# Side-chain preferences of a nanobody against a DksA C4-type domain protein

The surface covered by the nanobody is largely helical and lies in the N-terminal part of the target, a DksA C4-type domain-containing protein from the unclassified Parcubacteria group. All structures and binding effects described here are computed, and none is measured.

Target sequence: MELSIVTEILGLLQRGQVEQALGHVSMAVSGLALAGPTRHEIAATARGRCQLGSFGTCDDCGKSISTSRLAKTNLAARFCTLCSKQK

Starting nanobody: QVQLVESGGGLVQAGDSLRLSCAASGLTAKDYLMGWFRQAPGREREFVASISWSGVTIYGTDSVKGRFAISRDNAKNTMYLQMNSLKPEDTAVYYCAALNVDIGVNSPDYWGQGTQVTVSS

Modelled complex:
Amino acid sequence: MELSIVTEILGLLQRGQVEQALGHVSMAVSGLALAGPTRHEIAATARGRCQLGSFGTCDDCGKSISTSRLAKTNLAARFCTLCSKQK
Amino acid sequence: QVQLVESGGGLVQAGDSLRLSCAASGLTAKDYLMGWFRQAPGREREFVASISWSGVTIYGTDSVKGRFAISRDNAKNTMYLQMNSLKPEDTAVYYCAALNVDIGVNSPDYWGQGTQVTVSS
């Protein structure tokens, strides 16, 4: 997924525009070259984290997840690079 | 009965411009986020752009962002895609899609039947 998509979603969330971010997440994920069930799971994960305020934040250490890692994981990353390697 | 109808496709040469339209009926514009997707022969469908009721946009790739512009006329329930500096790799069937922002769906609720864009070198 392109870095510009991640940047726009983060910008929407920073401005408190959560519902718009959710819609754009669903649209962007729907264009991935993945199986339908996999796209659905990715969208649900990213949307859920946007709603909880945890999108872009590592579940283990609380530091920011890089935009590169969010793009690489199609918005679904739950852990920063360091914490993901300790698994 | 939501219907989305694309128009404005055609055969053009590299470097040309086209403007696609998606006329929506049976939906309330403020309840829907709208977008464009495309599918080239033998390839998977890909995301091109999306636009909210309030005009907030995102684009699928940086090359599209520099050449394509999505817009929306809420009074006409119509979405547009201005495509400039067209390249042969833009050849695809272009689909419009609509997603209800109020019910928390993970994918678009409605799709158009598509309009063909062919760019010759």

Numbering is sequential along each chain and follows no antibody scheme. Every change is made in the nanobody, and each mutant is compared with the template, the best design up to that point.

## 1. Ser52→Ala

The Ser52→Ala mutant is predicted to associate with the target about as readily as the template, which is retained. In CDR2, Ser52 both hydrogen-bonds to and rests against target Gln20. Alanine keeps only the packing, suggesting that the hydroxyl is dispensable.

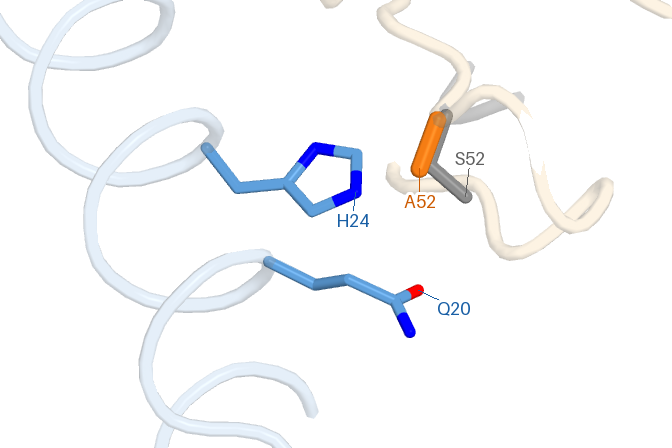
Ser52→Ala near target Gln20 and His24, with the old side chain gray, the new one orange and target residues blue. Dashes in these pictures mark polar contacts in a single prediction; the text goes by what most predictions agree on, which may be fewer bonds.

## 2. Ile58→Val

When Ile58→Val is modeled, the complex is essentially unaffected, and the template stands. Both side chains at this CDR2 position lie against target Glu8 and His24, although nanobody Ser52 stops packing on target Gln20. The shorter branched hydrocarbon appears sufficient.

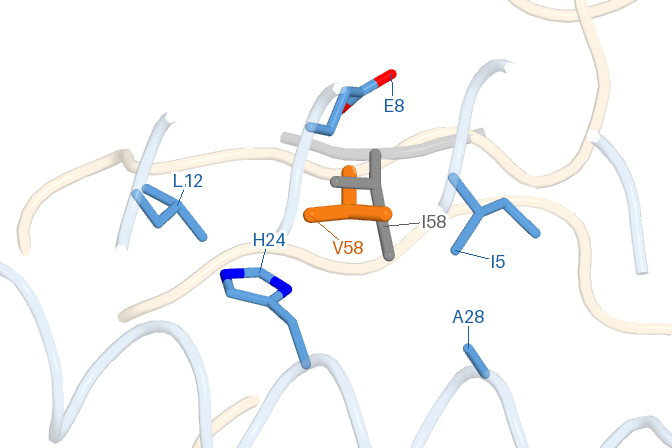
Ile58→Val among target Ile5, Glu8, Leu12, His24 and Ala28.

## 3. Ser52→Lys

Ser52→Lys is likely to be highly detrimental to binding and is discarded. Whereas serine sits against target Gln20, the lysine mutant cannot be placed reliably on the target. Since alanine is tolerated, lysine's length or charge is a more probable cause than the missing hydroxyl.

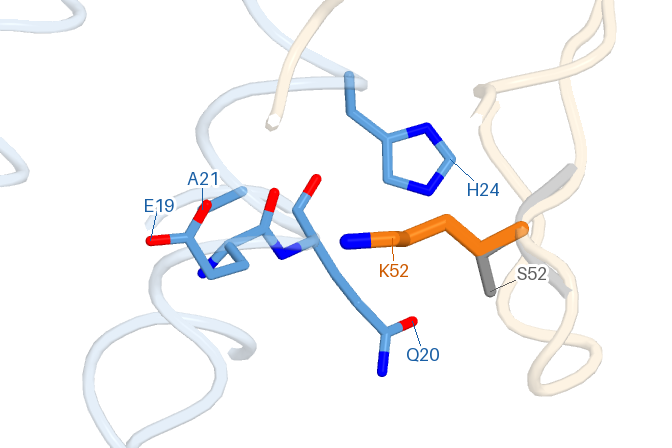
Ser52→Lys laid onto the template's pose, near target Glu19, Gln20, Ala21 and His24.

## 4. Ile58→Asn

If Ile58→Asn is made, binding is likely to be far poorer, so isoleucine stays. No dependable binding mode replaces the one in which it meets target Glu8 and His24. Given that valine is accepted, the site seems to need a nonpolar surface, which an amide supplies poorly.

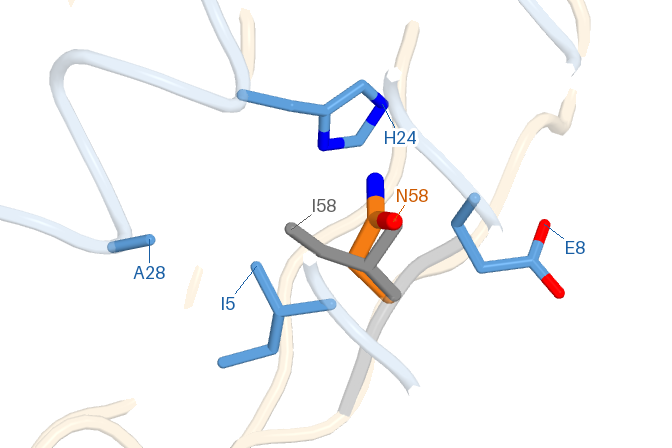
Ile58→Asn laid onto the template's pose, near target Ile5, Glu8, His24 and Ala28.

## 5. Leu33→Ile

The Leu33→Ile mutant is predicted to associate more readily and becomes the template. In CDR1, leucine touches target Gly23, His24 and Met27; isoleucine keeps Gly23 and Met27. Nanobody Trp53 now reaches target Glu19 and Gln20, while contacts from nanobody Val56, Thr61 and Asp62 lapse. Branching closer to the backbone may seat the loops better on this helix.

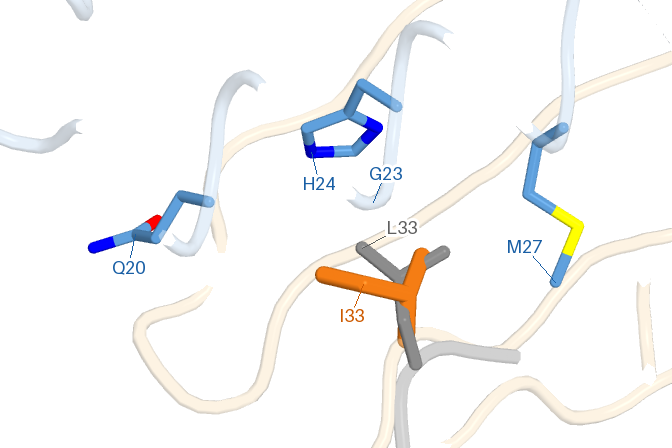
Leu33→Ile beside target Gln20, Gly23, His24 and Met27.

## 6. Ile51→Arg

Modeling Ile51→Arg destabilizes the complex, and the change is dropped. Either CDR2 side chain only grazes target His24, but the mutant loses the packing of nanobody Trp53 on target Glu19 and the backbone hydrogen bond from nanobody Gly104 to target Arg47. The effect is probably indirect, perhaps through disturbed support of the loop.

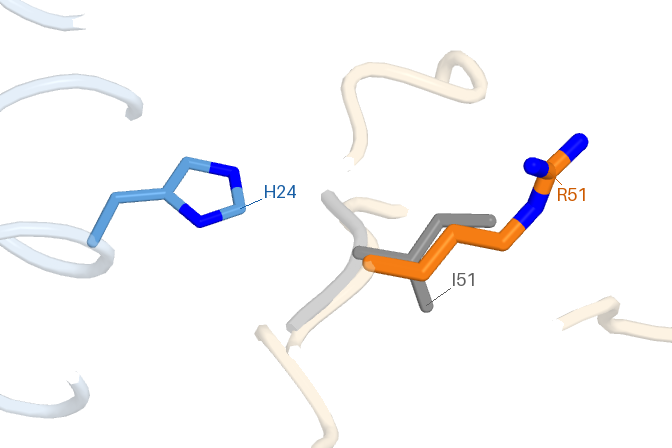
Ile51→Arg near target His24.

## 7. Ser50→Asn

Ser50→Asn is expected to impair binding severely and is not kept. Ser50, in CDR2, hydrogen-bonds to target His24 and lies against Met27, whereas the mutant has no credible bound arrangement. Asparagine can also form hydrogen bonds, so its greater size or different geometry is the likely difficulty.

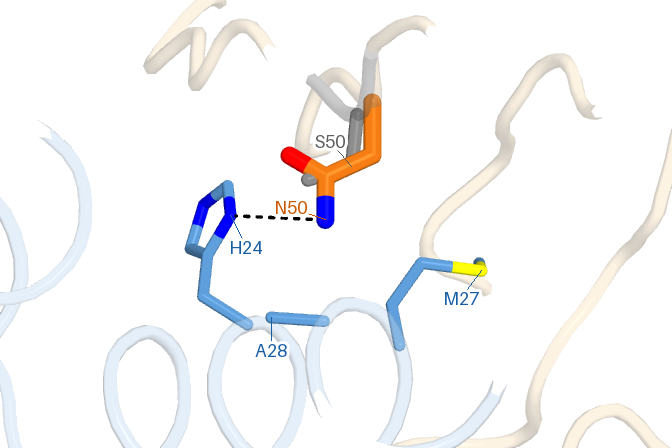
Ser50→Asn beside target His24, Met27 and Ala28.

## 8. Ser52→Asn and Ile58→Gly

With Ser52→Asn and Ile58→Gly together, binding is likely to be much poorer, and neither is adopted. In the template, Ser52 engages target Gln20 and Ile58 covers target Ile5, Glu8 and His24; the mutant's placement is uncertain. Crowding at 52 and lost nonpolar surface at 58 would both fit earlier results, but cannot be separated here.

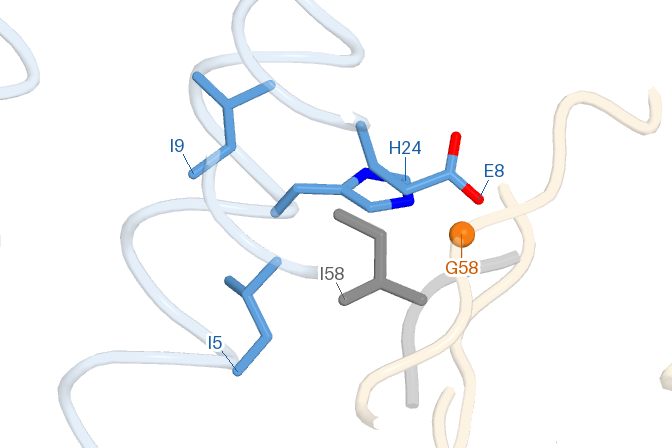
Ile58→Gly near target Ile5, Glu8, Ile9 and His24.

## 9. Ile33→Leu and Ile103→Gly

The mutant combining Ile33→Leu and Ile103→Gly is predicted to associate less readily and is set aside. Leucine regains target His24, and nanobody Trp53 withdraws from target Glu19 and Gln20. Position 103, in CDR3, has no persistent target contact with either residue. Undoing the earlier gain at 33 could explain the result, although glycine may contribute.

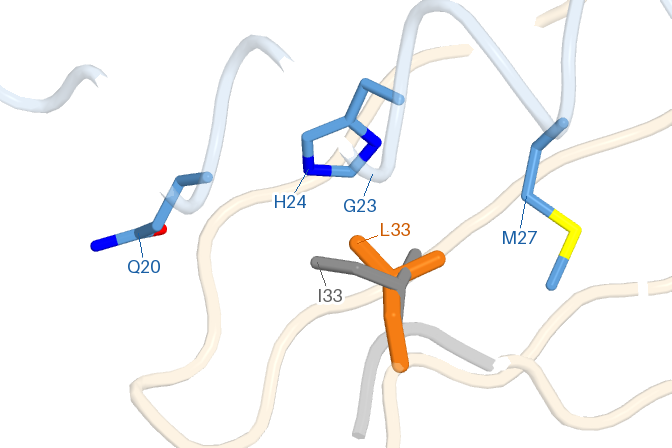
Ile33→Leu beside target Gln20, Gly23, His24 and Met27.

## 10. Asn106→Leu

When Asn106→Leu is modeled, the complex is stabilized, and this mutant becomes the template. The CDR3 asparagine hydrogen-bonds to target His40 and Arg47 and packs against His40, Ala43 and Ala44. Leucine keeps the packing without those bonds, and nanobody Asp62 recovers a hydrogen bond to target Ser4. Covering the alanines with hydrocarbon apparently outweighs the polar interactions lost.

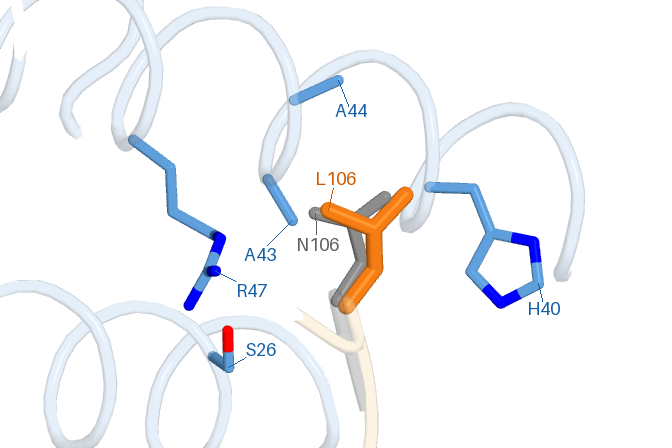
Asn106→Leu among target Ser26, His40, Ala43, Ala44 and Arg47.

## 11. Tyr59→Val

Tyr59→Val is likely to be detrimental to binding, so tyrosine remains. Both CDR2 residues merely brush target Ser4 and Ile5. Nanobody Arg45 and Ser107 gain hydrogen bonds to target Ser30 and His40, respectively, while the backbone of nanobody Val105 loses one to target Arg47. These contacts do not clearly explain the decline.

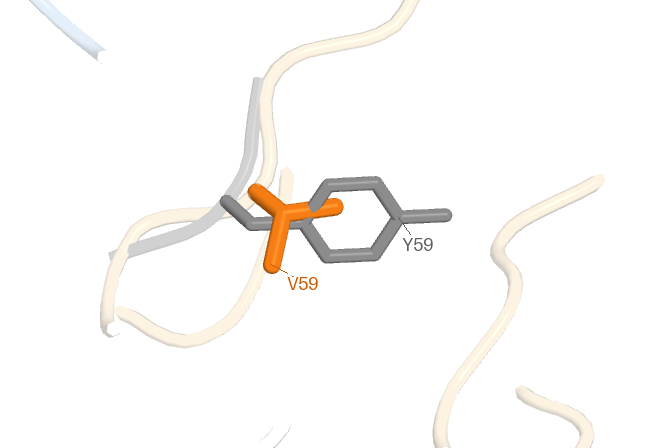
Tyr59→Val, with no target residue close enough to be drawn.

## 12. Ser50→Arg and Ser107→Val

If Ser50→Arg and Ser107→Val are made, binding is likely to be far poorer, and the pair is rejected. The mutant finds no trustworthy position on the target. Ser50 normally meets target His24 and Met27, while Ser107 in CDR3 only skims target Ser26 and Ser30. Crowding by arginine would agree with the asparagine result at 50, but is not isolated.

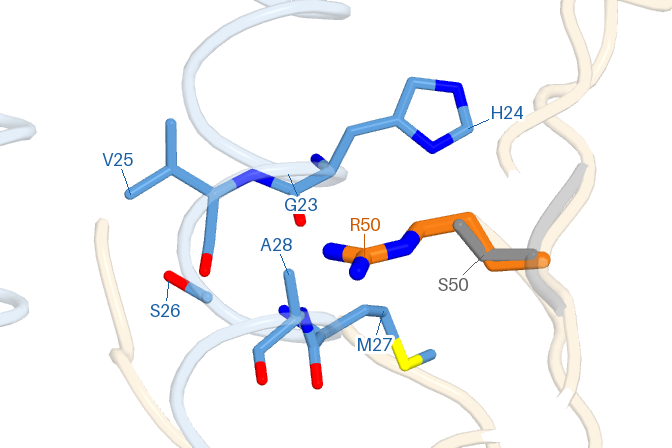
Ser50→Arg laid onto the template's pose, near target Gly23, His24, Ser26, Met27 and Ala28.

## 13. Ile33→Pro and Leu106→Arg

The mutant carrying Ile33→Pro and Leu106→Arg is predicted to associate less readily, leaving the template in place. Proline still touches target Gly23 and Met27. Arginine keeps target His40 but leaves Ala43 and Ala44, and framework contacts shift. A positive charge may suit this patch poorly, with target Arg47 nearby, though proline could share the responsibility.

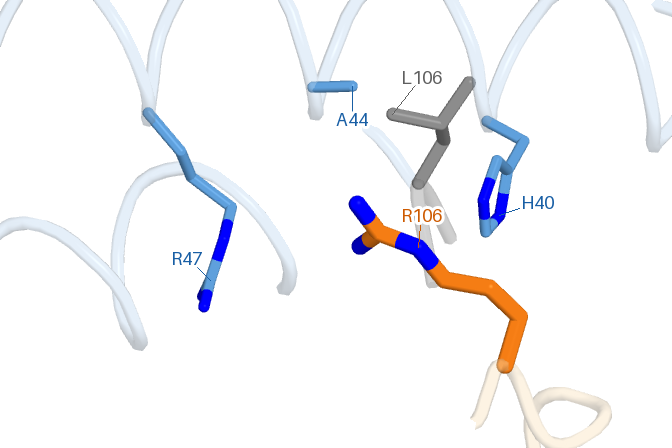
Leu106→Arg near target His40, Ala44 and Arg47, with the template laid onto the mutant's pose.

## 14. Trp53→Thr and Pro108→His

Modeling Trp53→Thr with Pro108→His stabilizes the complex, and both pass into the template. Trp53 in CDR2 had rested on target Glu19 and Gln20, and Pro108 in CDR3 on target Met27 and Ser30; neither replacement holds a lasting contact.

Instead, nanobody Ile33 reaches target His24. Nanobody Arg45 leaves the similarly charged target Arg39 and hydrogen-bonds to the backbone of target Gly31, although nanobody Glu46 approaches target Glu2, another like charge. The benefit may come from this repositioning and cannot be assigned to either change alone.

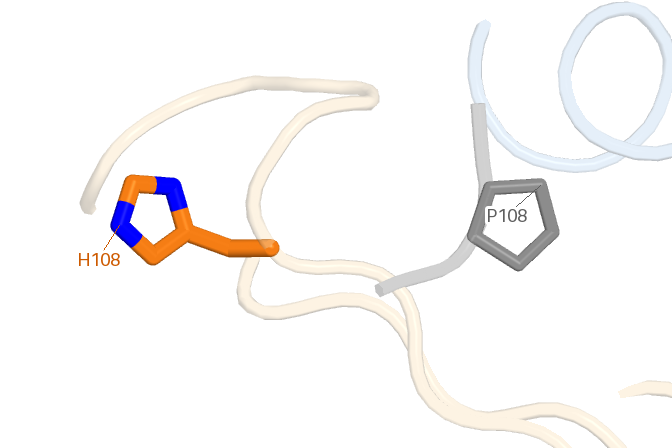
Pro108→His with the template laid onto the mutant's pose and no target residue close enough to be drawn.

## 15. Ile33→Pro and Val101→Ile

Together, Ile33→Pro and Val101→Ile are likely to be strongly detrimental to binding and are not retained. Proline keeps target Gly23 but loses His24 and Met27. In CDR3, Val101 just reaches target Gly23, whereas isoleucine makes no consistent contact. Nanobody Ser52 also loses its hydrogen bond to target Gln20. Poorer coverage of the helix is a plausible cause, but proline is never tested alone.

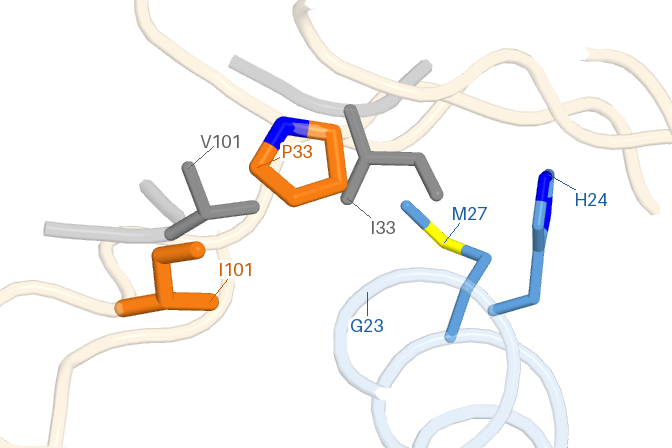
Ile33→Pro and Val101→Ile, with target Gly23, His24 and Met27.

## 16. Gly35→Gln

If Gly35→Gln is made, binding is expected to be far poorer, so glycine stays. This CDR1 residue lies at the margin of contact with target Met27, and the glutamine mutant yields no convincing complex. Glycine probably leaves room that a longer side chain would obstruct.

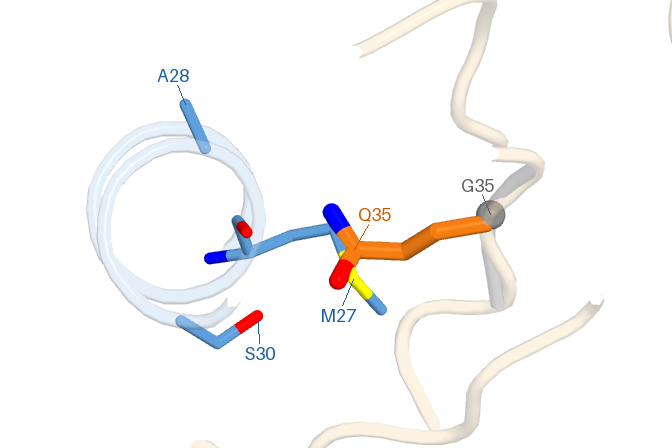
Gly35→Gln laid onto the template's pose, near target Met27, Ala28 and Ser30.

## What the target favors in a binder

The best design carries Leu33→Ile, Trp53→Thr, Asn106→Leu and Pro108→His. It is predicted to bind far better than the starting nanobody, with a confidently modeled interface.

Final nanobody: QVQLVESGGGLVQAGDSLRLSCAASGLTAKDYIMGWFRQAPGREREFVASISTSGVTIYGTDSVKGRFAISRDNAKNTMYLQMNSLKPEDTAVYYCAALNVDIGVLSHDYWGQGTQVTVSS

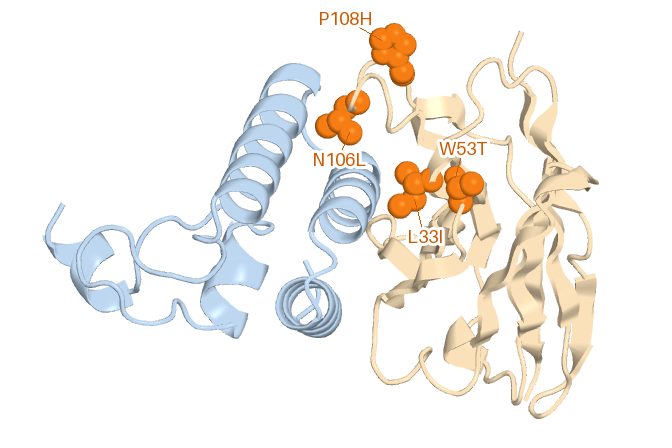
The final complex, with the target pale blue, the nanobody pale orange and the side chains that differ from the start as orange spheres.

The modeled interface centers on the target helix bearing Gln20, His24 and Met27. Nanobody Ile33, Phe37, Ser50, Ala97 and Leu99 surround the methionine, and nanobody Ser52 and Ser54 hydrogen-bond to the glutamine. On one flank, nanobody Ile58 covers target Glu8, Leu12 and His24, and nanobody Lys65 forms a salt bridge with Glu8. On the other, nanobody Leu106 now lies against target Ser30, Arg39 and Ala43.

The predictions favor branched nonpolar side chains at three nanobody positions: isoleucine at 33, isoleucine or valine at 58, and leucine at 106. Close to the central helix they favor small residues, namely glycine at 35, serine at 50, and serine or alanine at 52. They also favor keeping Ile51 and Tyr59 despite their marginal contacts, and support Thr53 and His108 as a pair. They argue against enlarging positions 35, 50 and 52 or placing a polar amide at 58 and, less certainly, against proline at 33 and arginine at 106.